User: The target is 2-amino-4-hydroxy-6-hydroxymethyldihydropteridine pyrophosphokinase, from bacteria: MTRVVLSVGSNLGDRLARLRSVADGLGDALIAASPIYEADPWGGVEQGQFLNAVLIADDPTCEPREWLRRAQEFERAAGRVRGQRWGPRNLDVDLIACYQTSATEALVEVTARENHLTLPHPLAHLRAFVLIPWIAVDPTAQLTVAGCPRPVTRLLAELEPADRDSVRLFRPSFDLNSRHPVSRAPES

The starting design is a 68-residue minibinder: SVDLFGYGSPQHYAQRLARSGLSDEQLDDILDAAAEQAAEDADAEEIENSFERIKRDAKRLRRERERQ

Backbone model:
């Protein structure tokens, strides 16, 4: 079983619809979604404020490289042009961490460093807009930084207060479970 | 994919990394990994230069803090 922790963000257009497009595209693989937060851009006010969330997904057929491909496909479908940086973002989908079932069926964090794939994400520990939603969806989350597993709650506490205060609740849910039990029209 | 810069400048990352308690070797490893993940054909040289600046600035800022 391969589990992924995704950080999603958008500061252009219908930001909420952009984040929801990832949750919708994950479909049955989606197992948890954080609240949606609004985050101030670091470097100034010339960009719109971001919406940010964390999504957790499971897909036993999805190795980490496949999760990266799917993340990039979500970004491309939202109109993101790779190679342009320091600018507005239609949709960011970043792999934060991946886990695989061990021989004992416990989840084990995947470590990877290869062409455009580094797991765990090397800079997530510096990003309140990643850590805050992640804690909200998994209070026991850990992230390996420089080879050492760290509680995400402690990583958040190490950030400057201004960094933590730049992130605030925008919406309590993606509204993915606002309906009665899921329709099974193809099955029923 | 890794996207370092959507939410901050190289200087903001350097300041945070300078306070992280990481050694020069650990900073190099983390930032090399971030650069490799962020690299794209059209911007590879510019990305590499930005991460080298972050390394240099983070190490300088950390050393300034250590003197005090």
């Amino acid at each position: 079983m391969t589990r992924v922790v995704l950080s999603v963000g958008s500061n252009l257009g219908d930001r909420l619809a952009r984040l929801r497009s990832v949750a919708d595209g994950l479909g049955d693989a989606l197992i948890a979604a954080s609240p949606i937060y609004e985050a101030d851009p670091w470097g100034g006010v010339e960009q719109g404020q971001f919406l940010n969330a964390v999504l957790i997904a499971d897909d036993p057929t999805c190795e980490p490289r496949e999760w990266l491909r799917r993340a990039q496909e979500f970004e491309r479908a939202a109109g993101r042009v790779r190679g342009q940086r320091w600018g507005p973002r239609n949709l960011d989908v970043d792999l934060i961490a991946c886990y695989q079932t061990s021989a004992t069926e416990a989840l084990v964090e995947v470590t990877a460093r290869e062409n455009h794939l580094t797991l765990p994400h090397p800079l997530a520990h510096l990003r309140a807009f990643v850590l805050i939603p992640w804690i909200a969806v998994d209070p026991t989350a850990q992230l390996t930084v420089a080879g050492c597993p760290r509680p995400v709650t402690r990583l958040l506490a190490e950030l400057e207060p201004a960094d933590r205060d730049s992130v605030r609740l925008f919406r309590p849910s993606f509204d993915l479970n606002s309906r009665h039990p899921v329709s099974r029209a193809p099955e029923s | 994919s890794v996207d370092l810069f959507g939410y901050g400048s190289p200087q903001h990352y350097a300041q945070r990394l300078a306070r992280s308690g990481l050694s020069d070797e650990q900073l190099d490893d983390i930032l090399d990994a971030a650069a490799e993940q962020a690299a794209e054909d059209a911007d590879a040289e510019e990305i590499e230069n930005s991460f080298e600046r972050i390394k240099r600035d983070a190490k300088r800022l950390r050393r300034e803090r250590e003197r005090q």

Where does it sit?

Reply: Its opening loop reaches target W42, F50, R127 and F129. Helix 1 lies against target W42, L126, E160 and D163, and helix 2 runs along target R113, H116, T118, P122 and L123. All structures and binding outcomes here are computed predictions, not measurements.

User: Briefly: Y7F with P10L, and binding?

Reply: Predicted to impair it. Loop residue Y7 rests against target F50, N52 and F129, hydrogen-bonds to N52 and pairs backbones with W42. The pose shifts, and F7 only grazes W42. Position 10 in helix 1 has no lasting contact either way. New salt bridges from binder D41 to target R80 and R82 apparently cannot compensate.

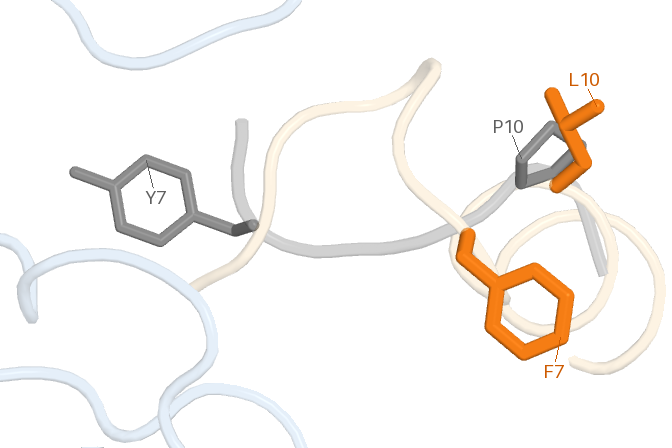
Y7F and P10L, with the old binder laid onto the new pose, old side chains gray and new ones orange; target residues, blue in close-ups, are too distant to appear. In every panel, a dashed line is a polar contact in that particular model; the text follows the consensus of the predictions, so the two can differ.

User: How would binding shift if the binder took on V2Y, Y7L, P10L and E46H?

Reply: It is predicted to weaken. In a shifted pose, Y2 meets target H121 and P122, H46 in helix 3 meets target W86, and the S1 backbone bonds to target D94. L10 stays uninvolved, while L7 loses everything Y7 holds, which may outweigh those gains.

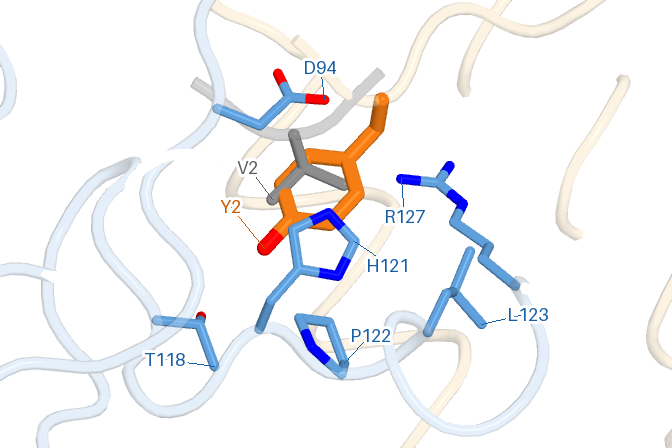
V2Y with target D94, H121 and P122.

User: Tell me plainly whether R16E with A33L helps or harms.

Reply: Harms, severely, by prediction. R16 in helix 1 touches target W42 and L126 and forms a salt bridge with D163, which glutamate could repel. A33 in helix 2 fits against target R113, T118 and P122, where leucine may crowd. This candidate cannot be placed reliably, so both explanations are inferences.

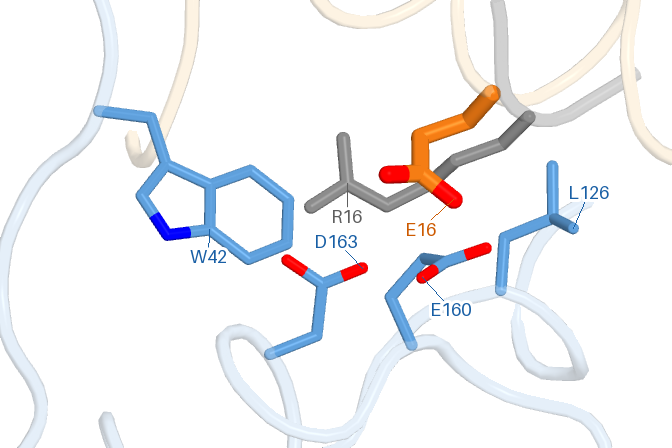
R16E with target W42, L126, E160 and D163.

User: Were the binder to carry A34M and A39L, how would it fare against the running best?

Reply: Worse, the model suggests. In helix 2, A34 nestles against target P122 and L123, and the binder's A39 backbone bonds to target H116. Larger side chains might disturb that close approach, but there is no dependable pose to check.

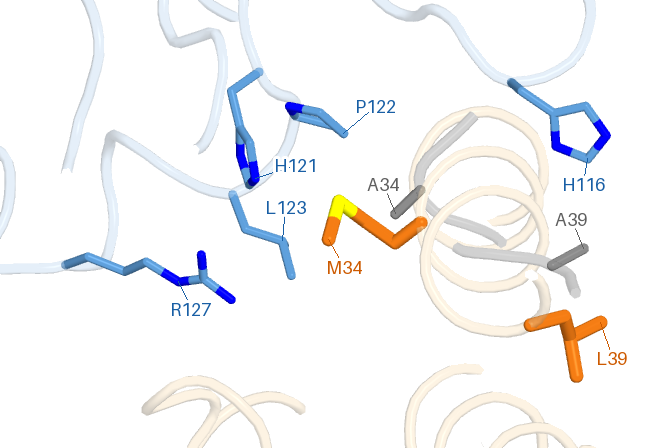
A34M and A39L with target H116, P122 and L123.

User: Thinking about G8D, H12Y, Q26E and E46K. Worth it?

Reply: Probably not; binding is predicted to fall. Beforehand, H12 leans on target W42 and G8 brushes it, Q26 skims target A146, and E46 has no regular partner. The candidate's placement is uncertain, and the contacts single out no cause.

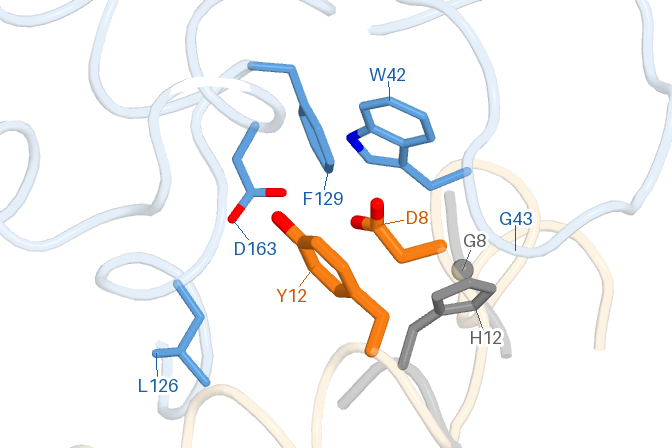
H12Y and G8D with target W42, G43 and F129.

User: Briefly: D3N, L4V, Y7F and D29E?

Reply: Expected to impair binding. F7 keeps the backbone pairing with target W42 and packs broadly, including against F50 and F129, though the N52 bond goes. Binder positions 3 and 4 lose their backbone bonds to target R127, and position 29 loses its bond to target R113. Those losses together may explain the drop.

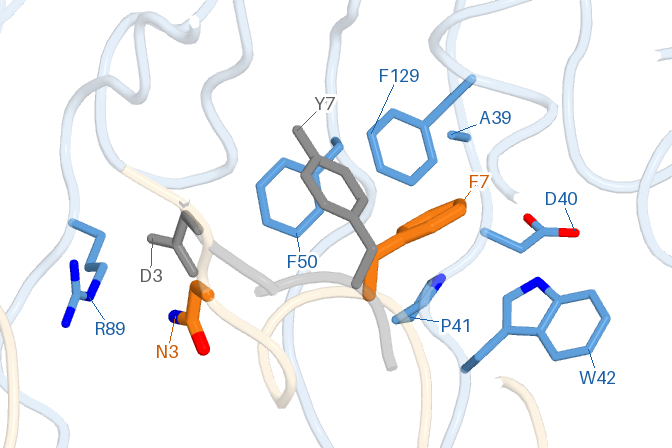
Y7F and D3N with target W42, F50, R89 and F129.

User: How would binding shift with P10L and D43L?

Reply: It is predicted to weaken sharply, with no trustworthy pose. Neither P10 nor loop residue D43 holds the target steadily beforehand, so contacts don't explain this.

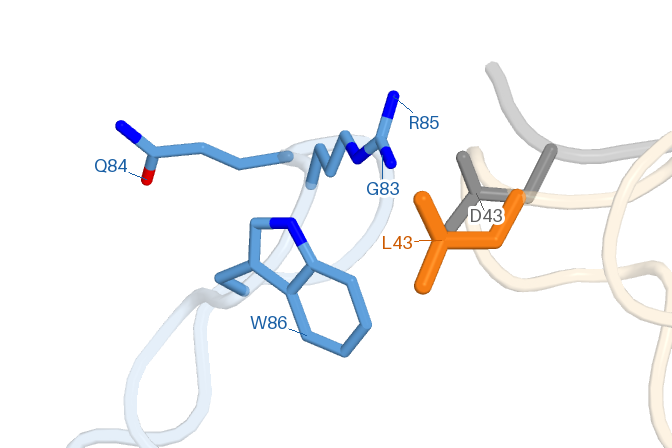
D43L with target Q84, R85 and W86.

User: Plainly, do E40I and E46Y help or harm?

Reply: Neither, really, in the prediction. Both positions gain partners: loop residue I40 meets target H116, and Y46 meets target R85. Binder D41 also forms salt bridges with target R80 and R82. Extra contacts need not make a better design, and the start remains the running best.

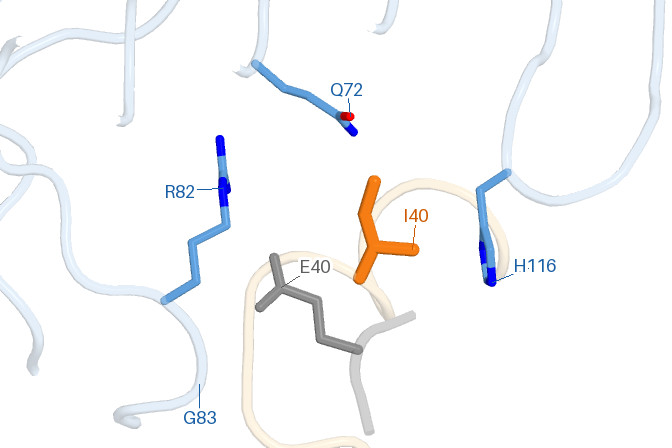
E40I with target Q72, R82 and H116.

User: Were it to carry L4I, I30V, E36M and D43R, how would it fare?

Reply: Far worse, by prediction, and without a reliable placement. Methionine cannot keep the salt bridge from E36 in helix 2 to target R113. Also at risk are E36's backbone bond to target H116, L4's to target R127, and I30's packing against target P122. D43 has no steady contact to lose. No single replacement can be blamed.

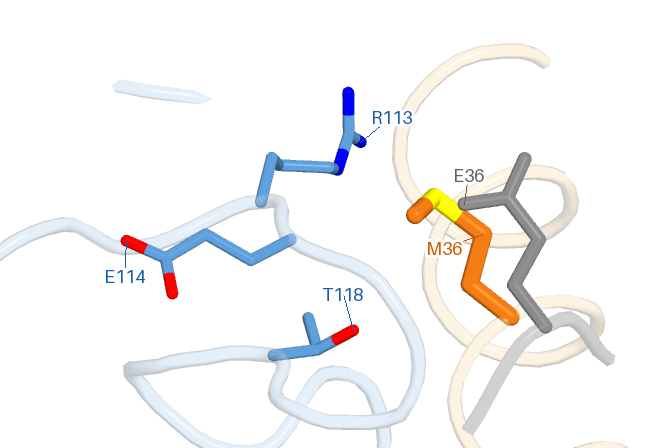
E36M with target R113, E114 and T118.

User: Thinking about Y7W, L17A, D43E and E46R. Worth it?

Reply: Probably not; a large fall in binding is predicted. Tryptophan may be too bulky for Y7's place by target F50 and F129, and alanine would shrink L17's contact with target L126. Binder D43 and E46 start without firm partners. With the new pose unresolved, these reasons are tentative.

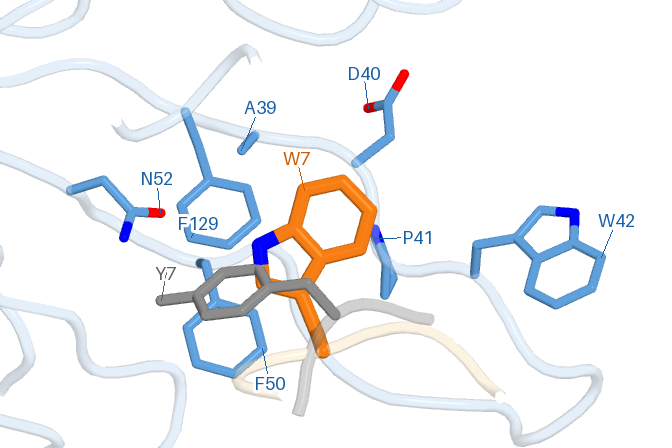
Y7W with target W42, F50, N52 and F129.

User: Briefly: S20Q with F51V, and binding?

Reply: Predicted to improve it. S20 in helix 1 has no stable contact, whereas the longer Q20 hydrogen-bonds to target H125 and lies against L126. The pose shifts, and binder F5 gains packing with target L123 and a backbone bond to R127. Position 51 in helix 3 stays off the interface, so glutamine's reach is the likelier explanation, though it isn't isolated. Both replacements carry forward.

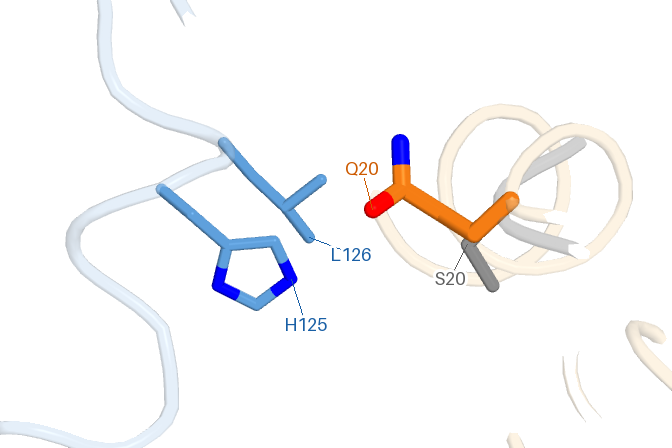
S20Q with target H125 and L126.

User: How would binding shift if that design took on Y7P, G8I, Q26D and Q37M?

Reply: It is predicted to strengthen. P7 gives up the tyrosine's hydrogen bond, by now to target D92, but keeps the W42 backbone pairing and the F50 and F129 packing, adding P41. Where G8 only brushes target W42, I8 sits against R127 and F129. D26 settles closer on target A146, and M37 trades a hydrogen bond to target H121 for packing across T118, H121 and P122.

The pose moves, and the backbone bond to target R127 passes from binder F5 to L4. Better nonpolar coverage may underlie the gain. All four join the running best.

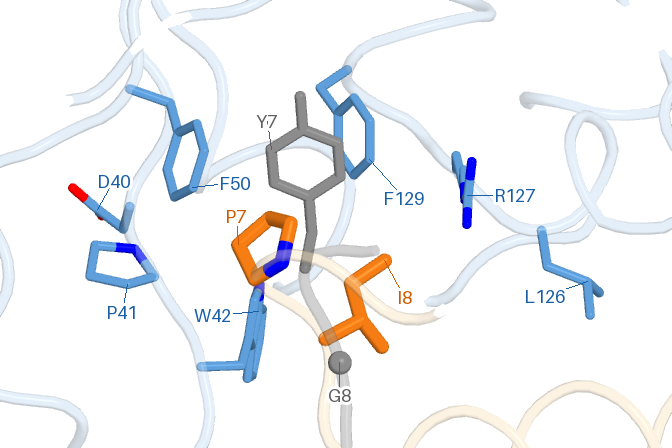
Y7P and G8I with target P41, W42, F50, R127 and F129.

User: Tell me plainly whether D3N, L4F, D41E and I54M help or harm.

Reply: They help, according to the model, though their own contacts hardly say why. Position 3 still grazes target D92, F4 keeps the backbone bond to target R127 but loses L4's contact with L123, and binder positions 41 and 54 remain unengaged. Elsewhere, binder Y13, R16 and E40 gain contacts with target R127, L159 and H116 respectively, while P7 leaves target P41 and A34 leaves target P122. All four replacements are kept.

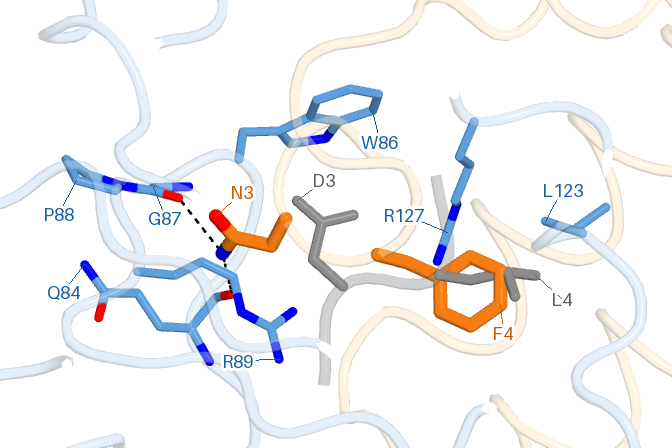
D3N and L4F with target R89, L123 and R127.

User: Were the binder to carry Y13F and E40N, how would it compare with the running best?

Reply: It is expected to be far worse. Y13 in helix 1 lies against target L123, L126 and R127 and hydrogen-bonds to R127, while E40 touches and bonds to target H116. Phenylalanine lacks the hydroxyl, and asparagine is shorter and uncharged, so either bond could be lost. No convincing pose emerges to settle it.

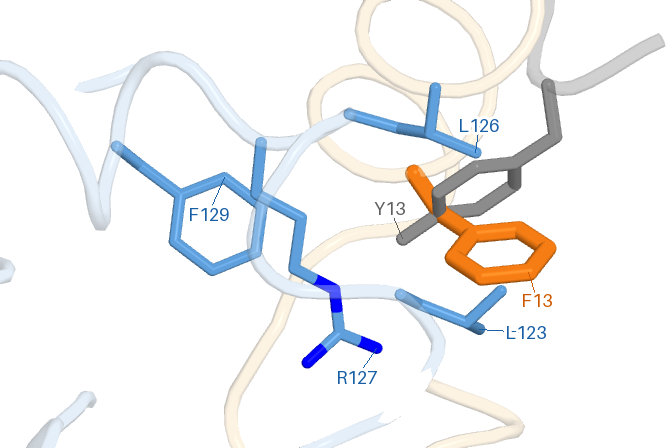
Y13F laid onto the earlier design's pose, with target L123, L126, R127 and F129.

User: Thinking about V2P and H12Q. Worth it?

Reply: Probably, yes. A gain in binding is predicted. Neither position has a steady partner in the running best; afterwards, P2 just reaches target Q47 and Q12 target W42, while binder Y13 loses its packing against target R127. These contacts don't account for the gain, though proline might stiffen the loop. Both carry forward.

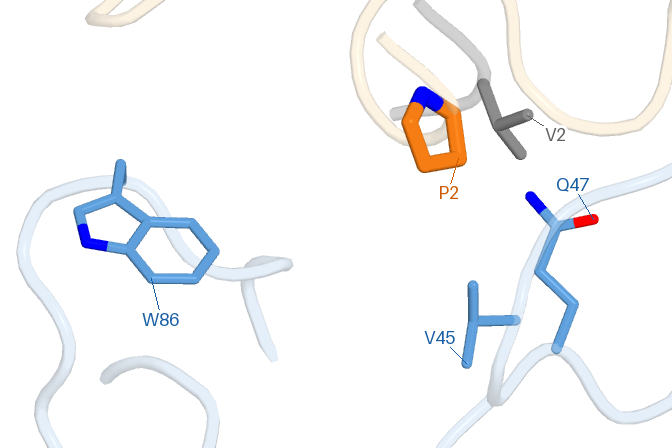
V2P with target V45, Q47 and W86.

User: Which design is best overall?

Reply: That candidate, which is predicted to be far better than the start and has a confidently modelled interface. It carries V2P, D3N, L4F, Y7P, G8I, H12Q, S20Q, Q26D, Q37M, D41E, F51V and I54M.

Its sequence is: SPNFFGPISPQQYAQRLARQGLSDEDLDDILDAAAEMAAEEADAEEIENSVERMKRDAKRLRRERERQ

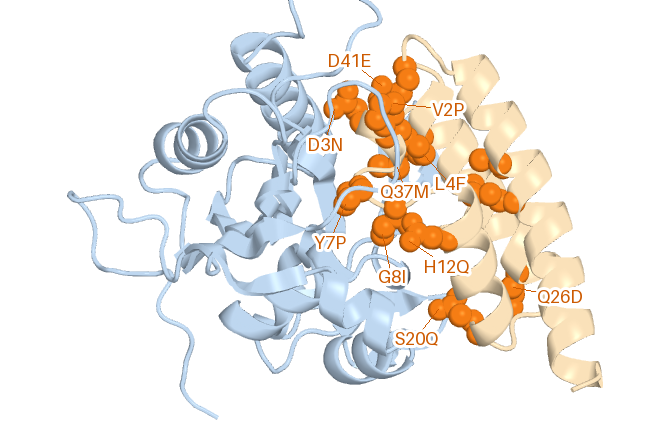
The final complex, target pale blue and binder pale orange, with side chains that differ from the start as orange spheres.

User: So what does this target want from a binder?

Reply: The predictions favor an opening loop whose backbone bonds to target R127 and W42, with nonpolar side chains such as P7 and I8 covering the aromatic patch of target F50 and F129.

In helix 1, they favor Y13 and L17 against target L126, a tyrosine hydroxyl available to target R127, positive R16 and R19 facing target D163 and E160, and a long polar Q20 reaching target H125.

In helix 2, they favor nonpolar I30 and M37 with small A33 and A34 around target P122 and L123, and acidic D29 and E36 beside target R113. Just beyond, E40 bonds to target H116 and E41 pairs with target R89.

They disfavor candidates that reverse or remove the charges at binder positions 16 and 36, enlarge those alanines, drop Y13's hydroxyl or loosen the loop's backbone bonds. Because the replacements come in groups, each single-position preference remains an inference.